Designing a minibinder for a YgiT-type zinc finger protein

The target is a YgiT-type zinc finger domain-containing protein from unclassified Bacteroidota, possibly just one domain of it.

Target sequence: MNGPTTSRNDADSSAACPYCPVGTLKPGTTTEVYERGGVTLVVKDIPAEVCWACGEAVTTEETVGRLEEMIAETERGGMGTGVRHFEPTTSASPAAA

Starting binder sequence: DLFKKWINFFLLARQALREIRRKKKQGASEEELMKIIKEYAKELRRIAEEMKSDPYLGALAENHARIVYRQLRLKALFLSQ

The predicted pose of the binder on its target:
């Protein structure tokens, strides 16, 4: 039987905003600012669901993990203050040059 | 009365966001922030439990509490705004 066993889980959380009673979540992007120890990293174009009413964004656990990796790379690489665009996982890099 | 609980849920969730953002800017440790987040999560889940008299609202509130917990962790652990 060819049932869709790998379909996305119910994205019901993507409809109602958890922070306001009237808003709903729509696909979009958000910006996050990391600031610690004189290092400032602004990450743009983070995939998110954004509430049209209050503007708050909700991200997935996967996206949180990628943000953690970007922060670690910035701190490890000695990069100070900067603005970066969200980068999906680069494992197996399609162009490892 | 469910309406009041529902409104209180949202007020508490927004308060949690503000407090975590403020504490993060003040340099609070991850451990300190997680303590605060767990306190808020406990209260949000308690409200959701009280709302189970309406199965739809109860399930919705429980899902909201889960999402808010994840987002508070994000604000505390990696980024703040």
């Amino acid at each position: 039987m060819n049932g869709p066993t790998t379909s996305r889980n119910d994205a019901d959380s993507s409809a109602a905003c958890p922070y306001c009673p009237v808003g709903t979540l729509k696909p979009g992007t958000t910006t996050e600012v990391y600031e610690r120890g004189g290092v400032t990293l602004v990450v743009k174009d983070i995939p998110a669901e954004v509430c049209w009413a209050c503007g708050e964004a909700v991200t997935t656990e996967e996206t949180v993990g990628r943000l953690e990796e970007m922060i670690a790379e910035t701190e490890r690489g000695g990069m100070g203050t900067g603005v970066r665009h969200f980068e999906p996982t680069t494992s197996a890099s399609p162009a490892a040059a | 009365d469910l309406f009041k609980k529902w409104i209180n849920f949202f007020l508490l969730a927004r308060q949690a966001l503000r407090e975590i953002r403020r504490k993060k800017k003040q340099g609070a440790s991850e451990e300190e922030l997680m303590k605060i987040i767990k306190e808020y999560a406990k209260e949000l889940r308690r409200i959701a439990e009280e709302m189970k008299s309406d199965p739809y609202l109860g399930a919705l509130a429980e899902n909201h509490a889960r999402i808010v917990y994840r987002q508070l962790r994000l604000k505390a652990l990696f980024l703040s705004q």

Every structure and binding change here comes from a computational model that assesses predicted interfaces, and none is measured.

1. Does predicted binding rise after p.Ala13Met and p.Asn63His in the starting binder? Result: No, it falls. In the binder's first helix, Ala13 rests against target Tyr19, whereas the longer methionine lies against Pro18 instead. Position 63, in the third helix, has no lasting contact with either side chain. A small residue may fit better beside Tyr19, but the two effects cannot be separated. The starting design remains the parent.

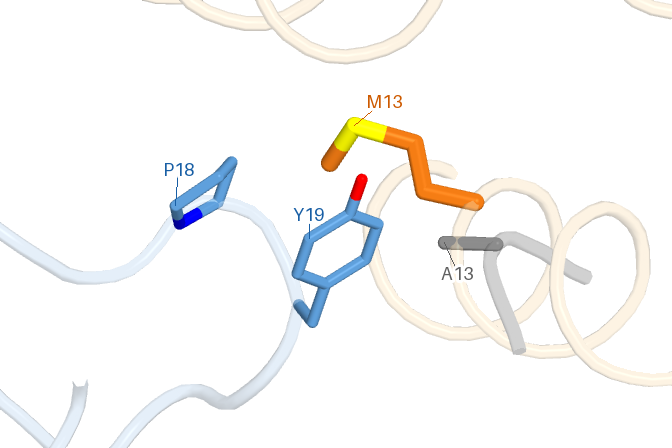
The p.Ala13Met substitution beside target Pro18 and Tyr19, with the old side chain gray, the new one orange and target residues blue. Dashes in these pictures mark polar contacts in a single prediction; the text follows the consensus of the predictions, so the two can differ.

2. Could you say whether p.Arg21Glu with p.Arg66Phe is a favourable change? Result: No, it is predicted to be unfavourable. Arg21, in the first helix, forms a salt bridge with target Glu56, and glutamate turns this into a meeting of negative charges, a likely penalty. Phe66, in the third helix, only grazes target Glu61, replacing an arginine with no regular partner. The parent stays.

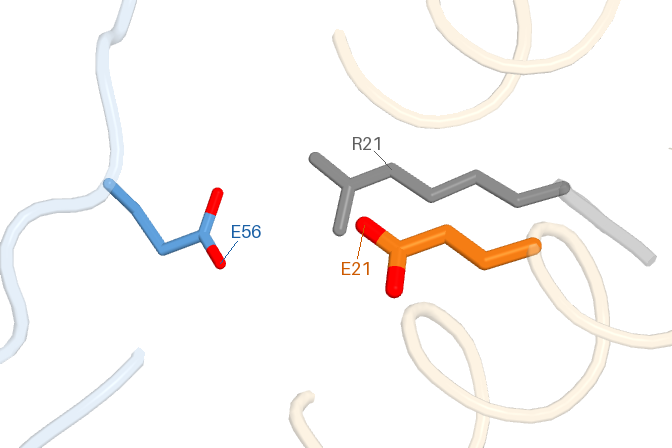
The p.Arg21Glu substitution with target Glu56.

3. Does the mutant with p.Phe78Leu and p.Leu79Glu lose affinity? Result: Yes, affinity is lost in the model. At the end of the third helix, Leu78 keeps the phenylalanine's contact with target Ile71, though it offers less surface. In the binder's tail, Glu79 gives up the leucine's faint touch on target Val33. Reduced hydrophobic cover may explain the loss, and neither substitution is kept.

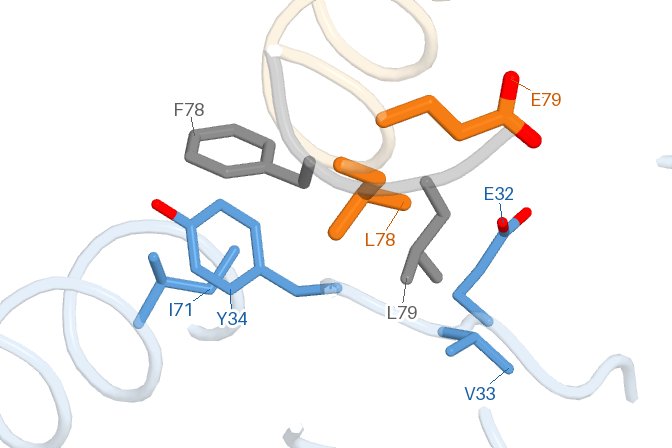
The p.Phe78Leu and p.Leu79Glu substitutions near target Glu32, Val33, Tyr34 and Ile71, with the parent laid onto the new pose.

4. Does binding rise after p.Arg21Glu and p.Leu74Met? Result: No, predicted binding falls. Met74, in the third helix, sits against target Val64 just as leucine does. Glu21 forfeits the salt bridge to target Glu56 and finds no stable replacement, which makes it the likelier cause. The parent is unchanged.

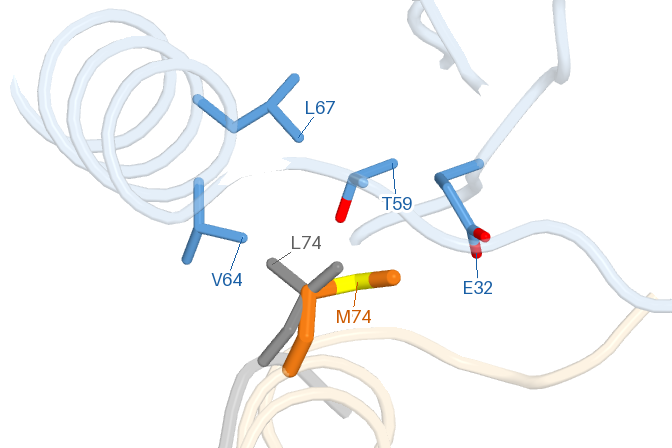
The p.Leu74Met substitution among target Glu32, Thr59, Val64 and Leu67.

5. Would p.Arg14Glu with p.Lys75Glu be favourable for binding? Result: No, the prediction is strongly unfavourable. In the parent, Arg14 of the first helix lies against target Tyr19, and Lys75 of the third pairs with target Glu32. The mutant cannot be placed reliably, so its contacts are unknown. Two charge reversals facing an acidic surface plausibly cause repulsion, and both are discarded.

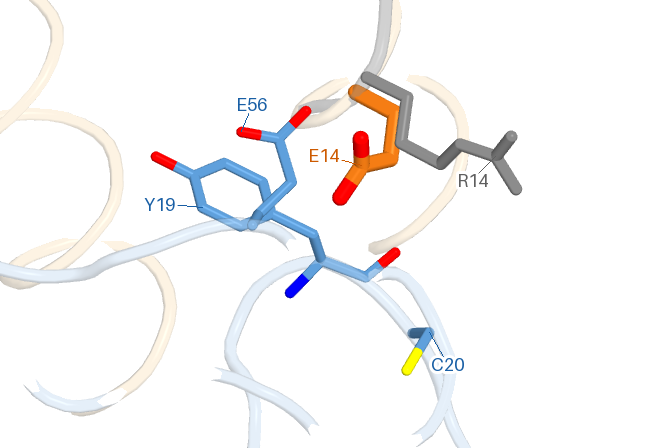
The p.Arg14Glu substitution near target Tyr19, Cys20 and Glu56, with the mutant laid onto the parent's pose.

6. Do p.Arg21Gln and p.Gln71Glu cost the binder affinity? Result: Yes, modelled affinity drops. Glu71, in the third helix, preserves the glutamine's packing on target Val58 and its hydrogen bonds to Thr59, though it brings a negative charge. Neutral Gln21 loses the bridge to target Glu56. Every mutant lacking Arg21 fares worse, suggesting that its positive charge matters, although it is never changed alone. The parent stands.

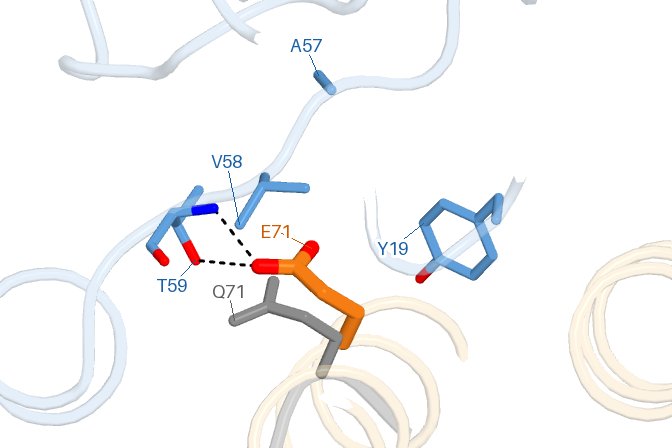
The p.Gln71Glu substitution with target Tyr19, Ala57, Val58 and Thr59.

7. Is binding stronger after p.Phe78Met and p.Ser80Trp? Result: No, it is computed to be weaker. Met78 retains target Ile71 and adds Tyr34. In the tail, bulky Trp80 merely brushes target Glu32, much as serine brushes Val33. The contacts do not explain the decline, and the pair is dropped.

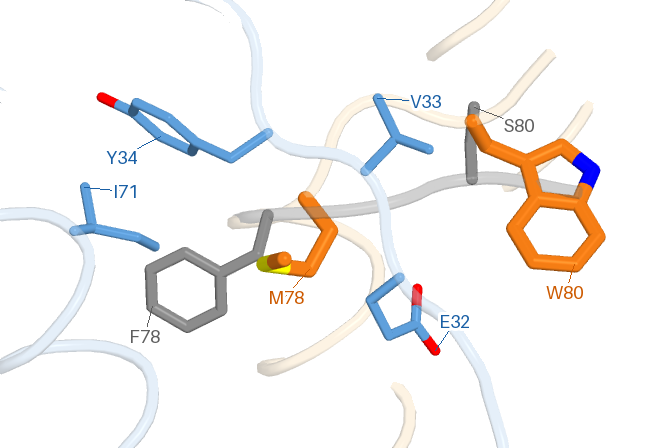
The p.Phe78Met and p.Ser80Trp substitutions near target Glu32, Val33, Tyr34 and Ile71, with the parent laid onto the new pose.

8. Could you say whether p.Phe10Met with p.Leu79Lys is favourable? Result: It is predicted to be about neutral. Phe10, in the first helix, covers the target loop from Pro18 to Pro21, and methionine keeps all of this except Pro18. Lys79 trades a light touch on target Val33 for one on Glu35. Binder His64 also gains a hydrogen bond to the backbone of target Ala16. A ring seems dispensable at position 10, but without a gain the parent stays.

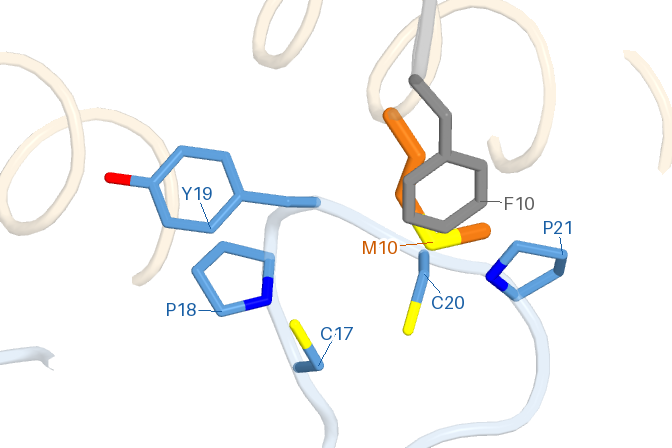
The p.Phe10Met substitution against target Cys17, Pro18, Tyr19, Cys20 and Pro21.

9. Does the mutant with p.Phe78His and p.Leu79Thr lose affinity? Result: Yes, its predicted affinity is lower. His78 leaves target Ile71 for Val64 and Glu68, and Thr79 skims Glu68 rather than Val33. The binder shifts, and its Arg70 loses a hydrogen bond to the backbone of target Thr59. These smaller, more polar residues may anchor this end less well. Neither is carried forward.

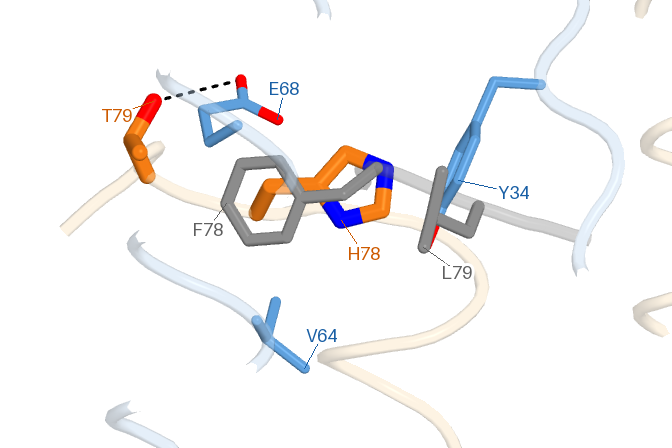
The p.Phe78His and p.Leu79Thr substitutions near target Tyr34, Val64 and Glu68, with the parent laid onto the new pose.

10. Does binding rise after p.Leu11Tyr and p.Ser80Pro? Result: Yes, it rises in the model. Position 11, in the first helix, has no persistent target contact before or after, and Pro80 loses the serine's slight contact with target Val33. Nearby, however, binder Leu79 now bonds backbone to backbone with Val33 and rests on Glu35, while binder Gln81 bonds to the backbone of target Thr31. Proline restricts the chain and may hold the tail along this target strand, though Tyr11 could also contribute. This mutant becomes the parent.

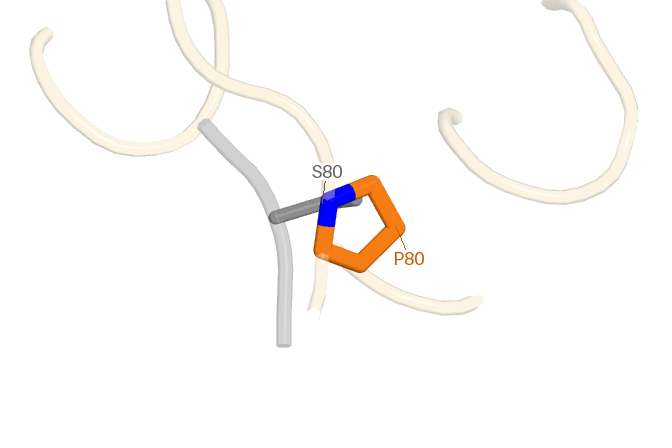
The p.Ser80Pro substitution, with the previous parent laid onto the new pose and no target residue near enough to draw.

11. Is p.Ala13Phe with p.His64Tyr a favourable change? Result: No, it is predicted to be very unfavourable. Phe13 still meets target Tyr19. In the third helix, Tyr64 extends the histidine's Pro18 contact to target Ala16 and Cys17, and bonds to the Ala16 backbone. Yet binder Arg14 loses Tyr19, and binder Leu17 and Arg21 both lose target Glu56. The larger rings may push the first helix away, and both mutants that enlarge Ala13 fare worse. The parent is retained.

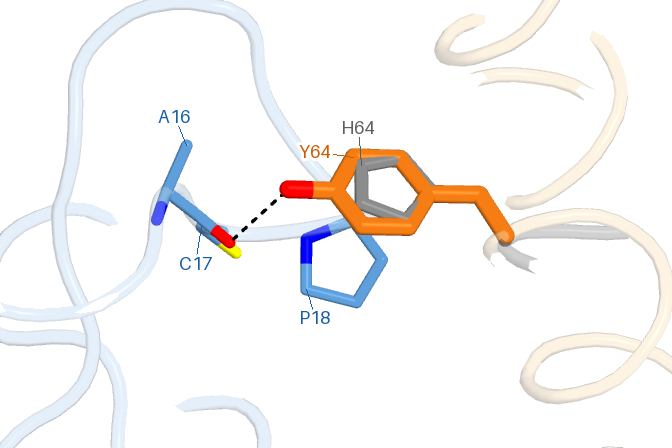
The p.His64Tyr substitution with target Ala16, Cys17 and Pro18.

12. Is affinity lost with p.Phe10Leu and p.Ile67Glu? Result: Yes, the model predicts a loss. Leu10 keeps target Pro18, Tyr19 and Pro21 but misses Cys20, and binder Arg14 slips off Tyr19. In the third helix, Ile67 lies against target Pro18, whereas Glu67 lies against Val58. Placing a charge on this hydrophobic patch is probably costly, although leucine may share the blame. The parent stays.

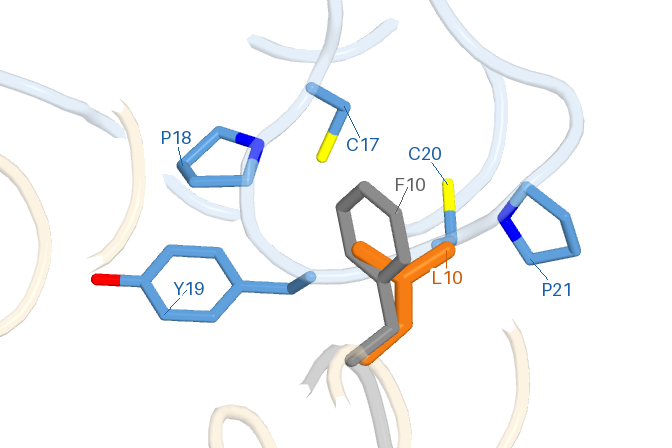
The p.Phe10Leu substitution against target Cys17, Pro18, Tyr19, Cys20 and Pro21.

13. Does binding rise after p.Phe10Gln and p.Glu30Asp? Result: Yes, predicted binding rises. Gln10 gives up target Pro21 but still lies along Pro18, Tyr19 and Cys20, and adds hydrogen bonds to the backbones of Cys17 and Cys20. Its amide can satisfy backbone groups as phenylalanine, methionine and leucine side chains cannot, a plausible source of the gain. Asp30, in the second helix, keeps the glutamate's salt bridge with target Arg36, and binder His64 gains a bond to the target's Ala16 backbone. Both substitutions enter the parent.

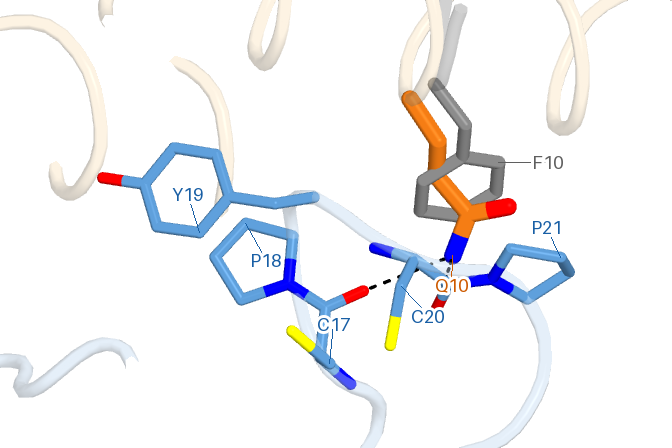
The p.Phe10Gln substitution against target Cys17, Pro18, Tyr19, Cys20 and Pro21.

14. Could you say whether p.Gln10Glu with p.Lys75Glu is favourable? Result: No, the computed effect is severely unfavourable. No dependable binding arrangement emerges. Glutamate lacks the amide with which Gln10 can donate hydrogen bonds to the target loop, and Glu75 puts an acid where lysine pairs with target Glu32. Both mutants containing Glu75 fare very poorly, but each adds another acid too. The parent is kept.

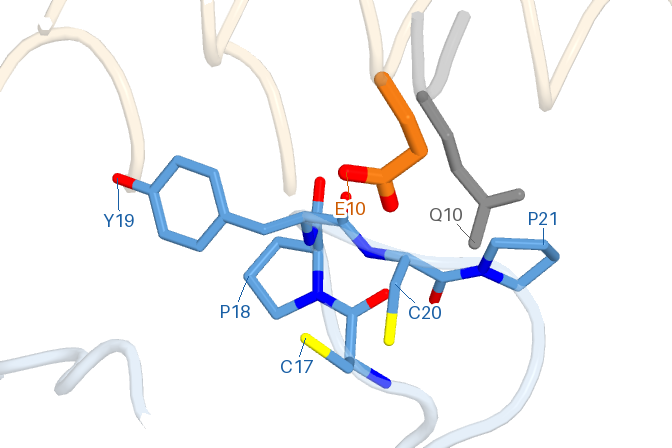
The p.Gln10Glu substitution near target Cys17, Pro18, Tyr19, Cys20 and Pro21.

15. Does the mutant with p.His64Val and p.Arg70Tyr lose affinity? Result: Yes, it is expected to. Val64 keeps target Pro18 but loses Ser14 and the hydrogen bond to the Ala16 backbone. Further along the third helix, Tyr70 still touches target Glu61 and Val64, but a hydrogen bond replaces the arginine's salt bridge to Glu61, and the bond to the Thr59 backbone disappears. The binder moves, and a new bridge from its Arg66 to Glu61 apparently does not compensate. Neither substitution is adopted.

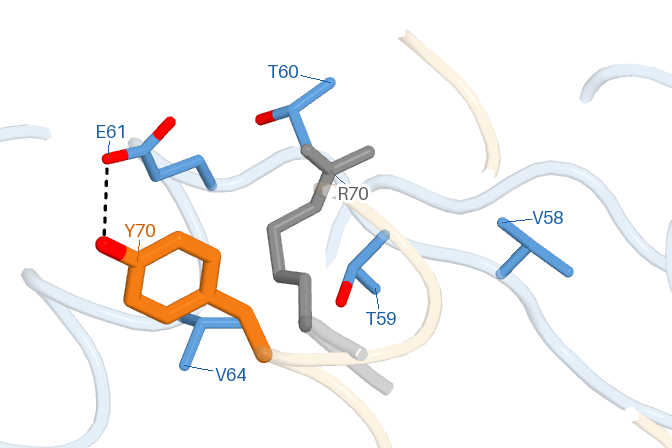
The p.Arg70Tyr substitution with target Val58, Thr59, Thr60, Glu61 and Val64.

16. Does binding rise after p.Phe9Met and p.Phe78Tyr? Result: No, predicted binding falls sharply. In this parent, Phe78 nestles among target Glu32, Val33, Tyr34, Leu67 and Ile71, but Tyr78 only skims Tyr34, Glu68 and Ile71. Met9, in the first helix, loses the phenylalanine's marginal contact with target Pro18. The binder is repositioned, with its Ile67 leaving target Val58 and its Val68 leaving Pro18. This loosened packing may explain the fall, but either substitution could trigger it. The parent stays.

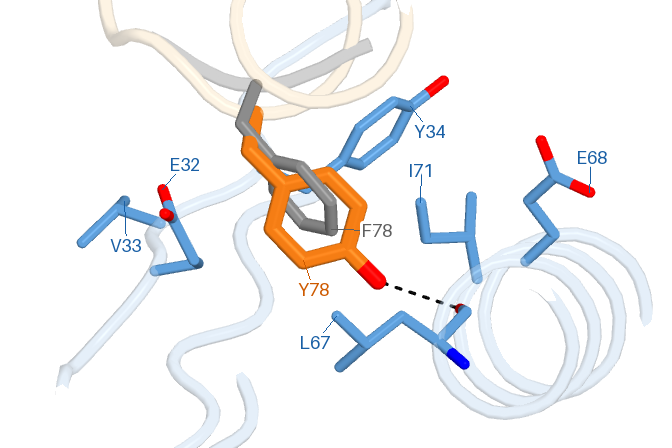
The p.Phe78Tyr substitution among target Glu32, Val33, Tyr34, Leu67, Glu68 and Ile71.

17. Is p.Leu60Met with p.Phe78Tyr a favourable change? Result: Yes, it is predicted to be favourable. Met60, in the third helix, reaches target Ser13, where leucine has no regular contact. Tyr78 now lies against target Tyr34, Arg36, Glu68 and Ile71, hydrogen-bonds to Glu68 and pairs its backbone with that of Glu35. Binder Leu74 and Leu79 also gain Tyr34, although Lys75 loses its bridge to target Glu32. The same tyrosine sits loosely in mutant 16, so its value seems to depend on the accompanying substitution, and it cannot take sole credit. Both substitutions are kept.

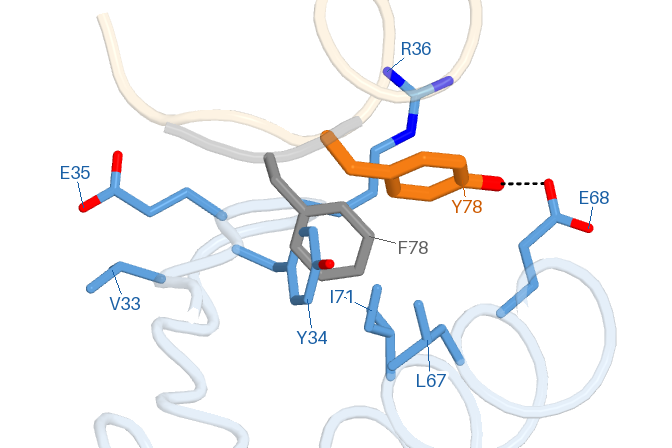
The p.Phe78Tyr substitution among target Val33, Tyr34, Glu35, Arg36, Leu67, Glu68 and Ile71.

Mutant 17 is the best design overall, with a confidently modelled interface and predicted binding far better than at the start. It carries p.Phe10Gln, p.Leu11Tyr, p.Glu30Asp, p.Leu60Met, p.Phe78Tyr and p.Ser80Pro.

Final binder sequence: DLFKKWINFQYLARQALREIRRKKKQGASDEELMKIIKEYAKELRRIAEEMKSDPYLGAMAENHARIVYRQLRLKALYLPQ

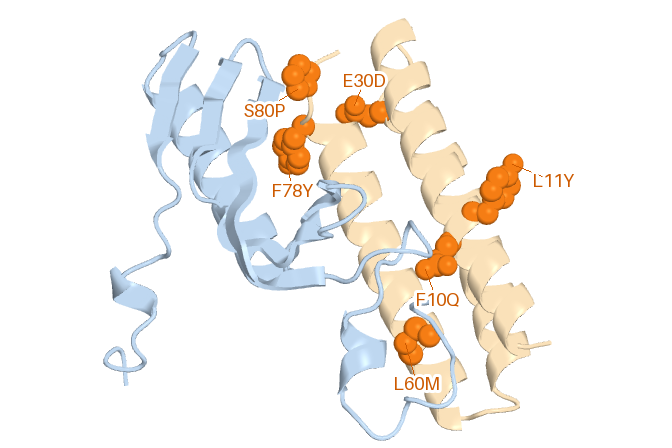
The whole final complex, with the target pale blue, the binder pale orange and side chains that differ from the start as orange spheres.

At the target loop from Ala16 to Cys20, the predictions favour a binder with backbone-bonding side chains, Gln10 and His64, alongside a small Ala13 and hydrophobic Leu17 and Val68 against Tyr19. In the middle, they favour keeping hydrophobic Ile67 on target Val58, with Arg70 and Gln71 bonding to Thr59. Charges should complement the target: binder Arg21 faces Glu56, Arg73 faces Glu68, and Asp30 faces Arg36. At the far end, the preferred design places Leu74 and an aromatic residue at 78 by target Tyr34, with Leu79 and Pro80 along that strand. Met60 and Tyr11 come with improvements, though their own roles are uncertain.

The predictions argue against enlarging binder position 13, removing the positive charge at 21, replacing the ring at 78 with leucine, methionine or histidine, and adding acids at 10, 14, 67 or 75. Since substitutions always come in pairs here, each preference is an inference, best supported where several mutants agree.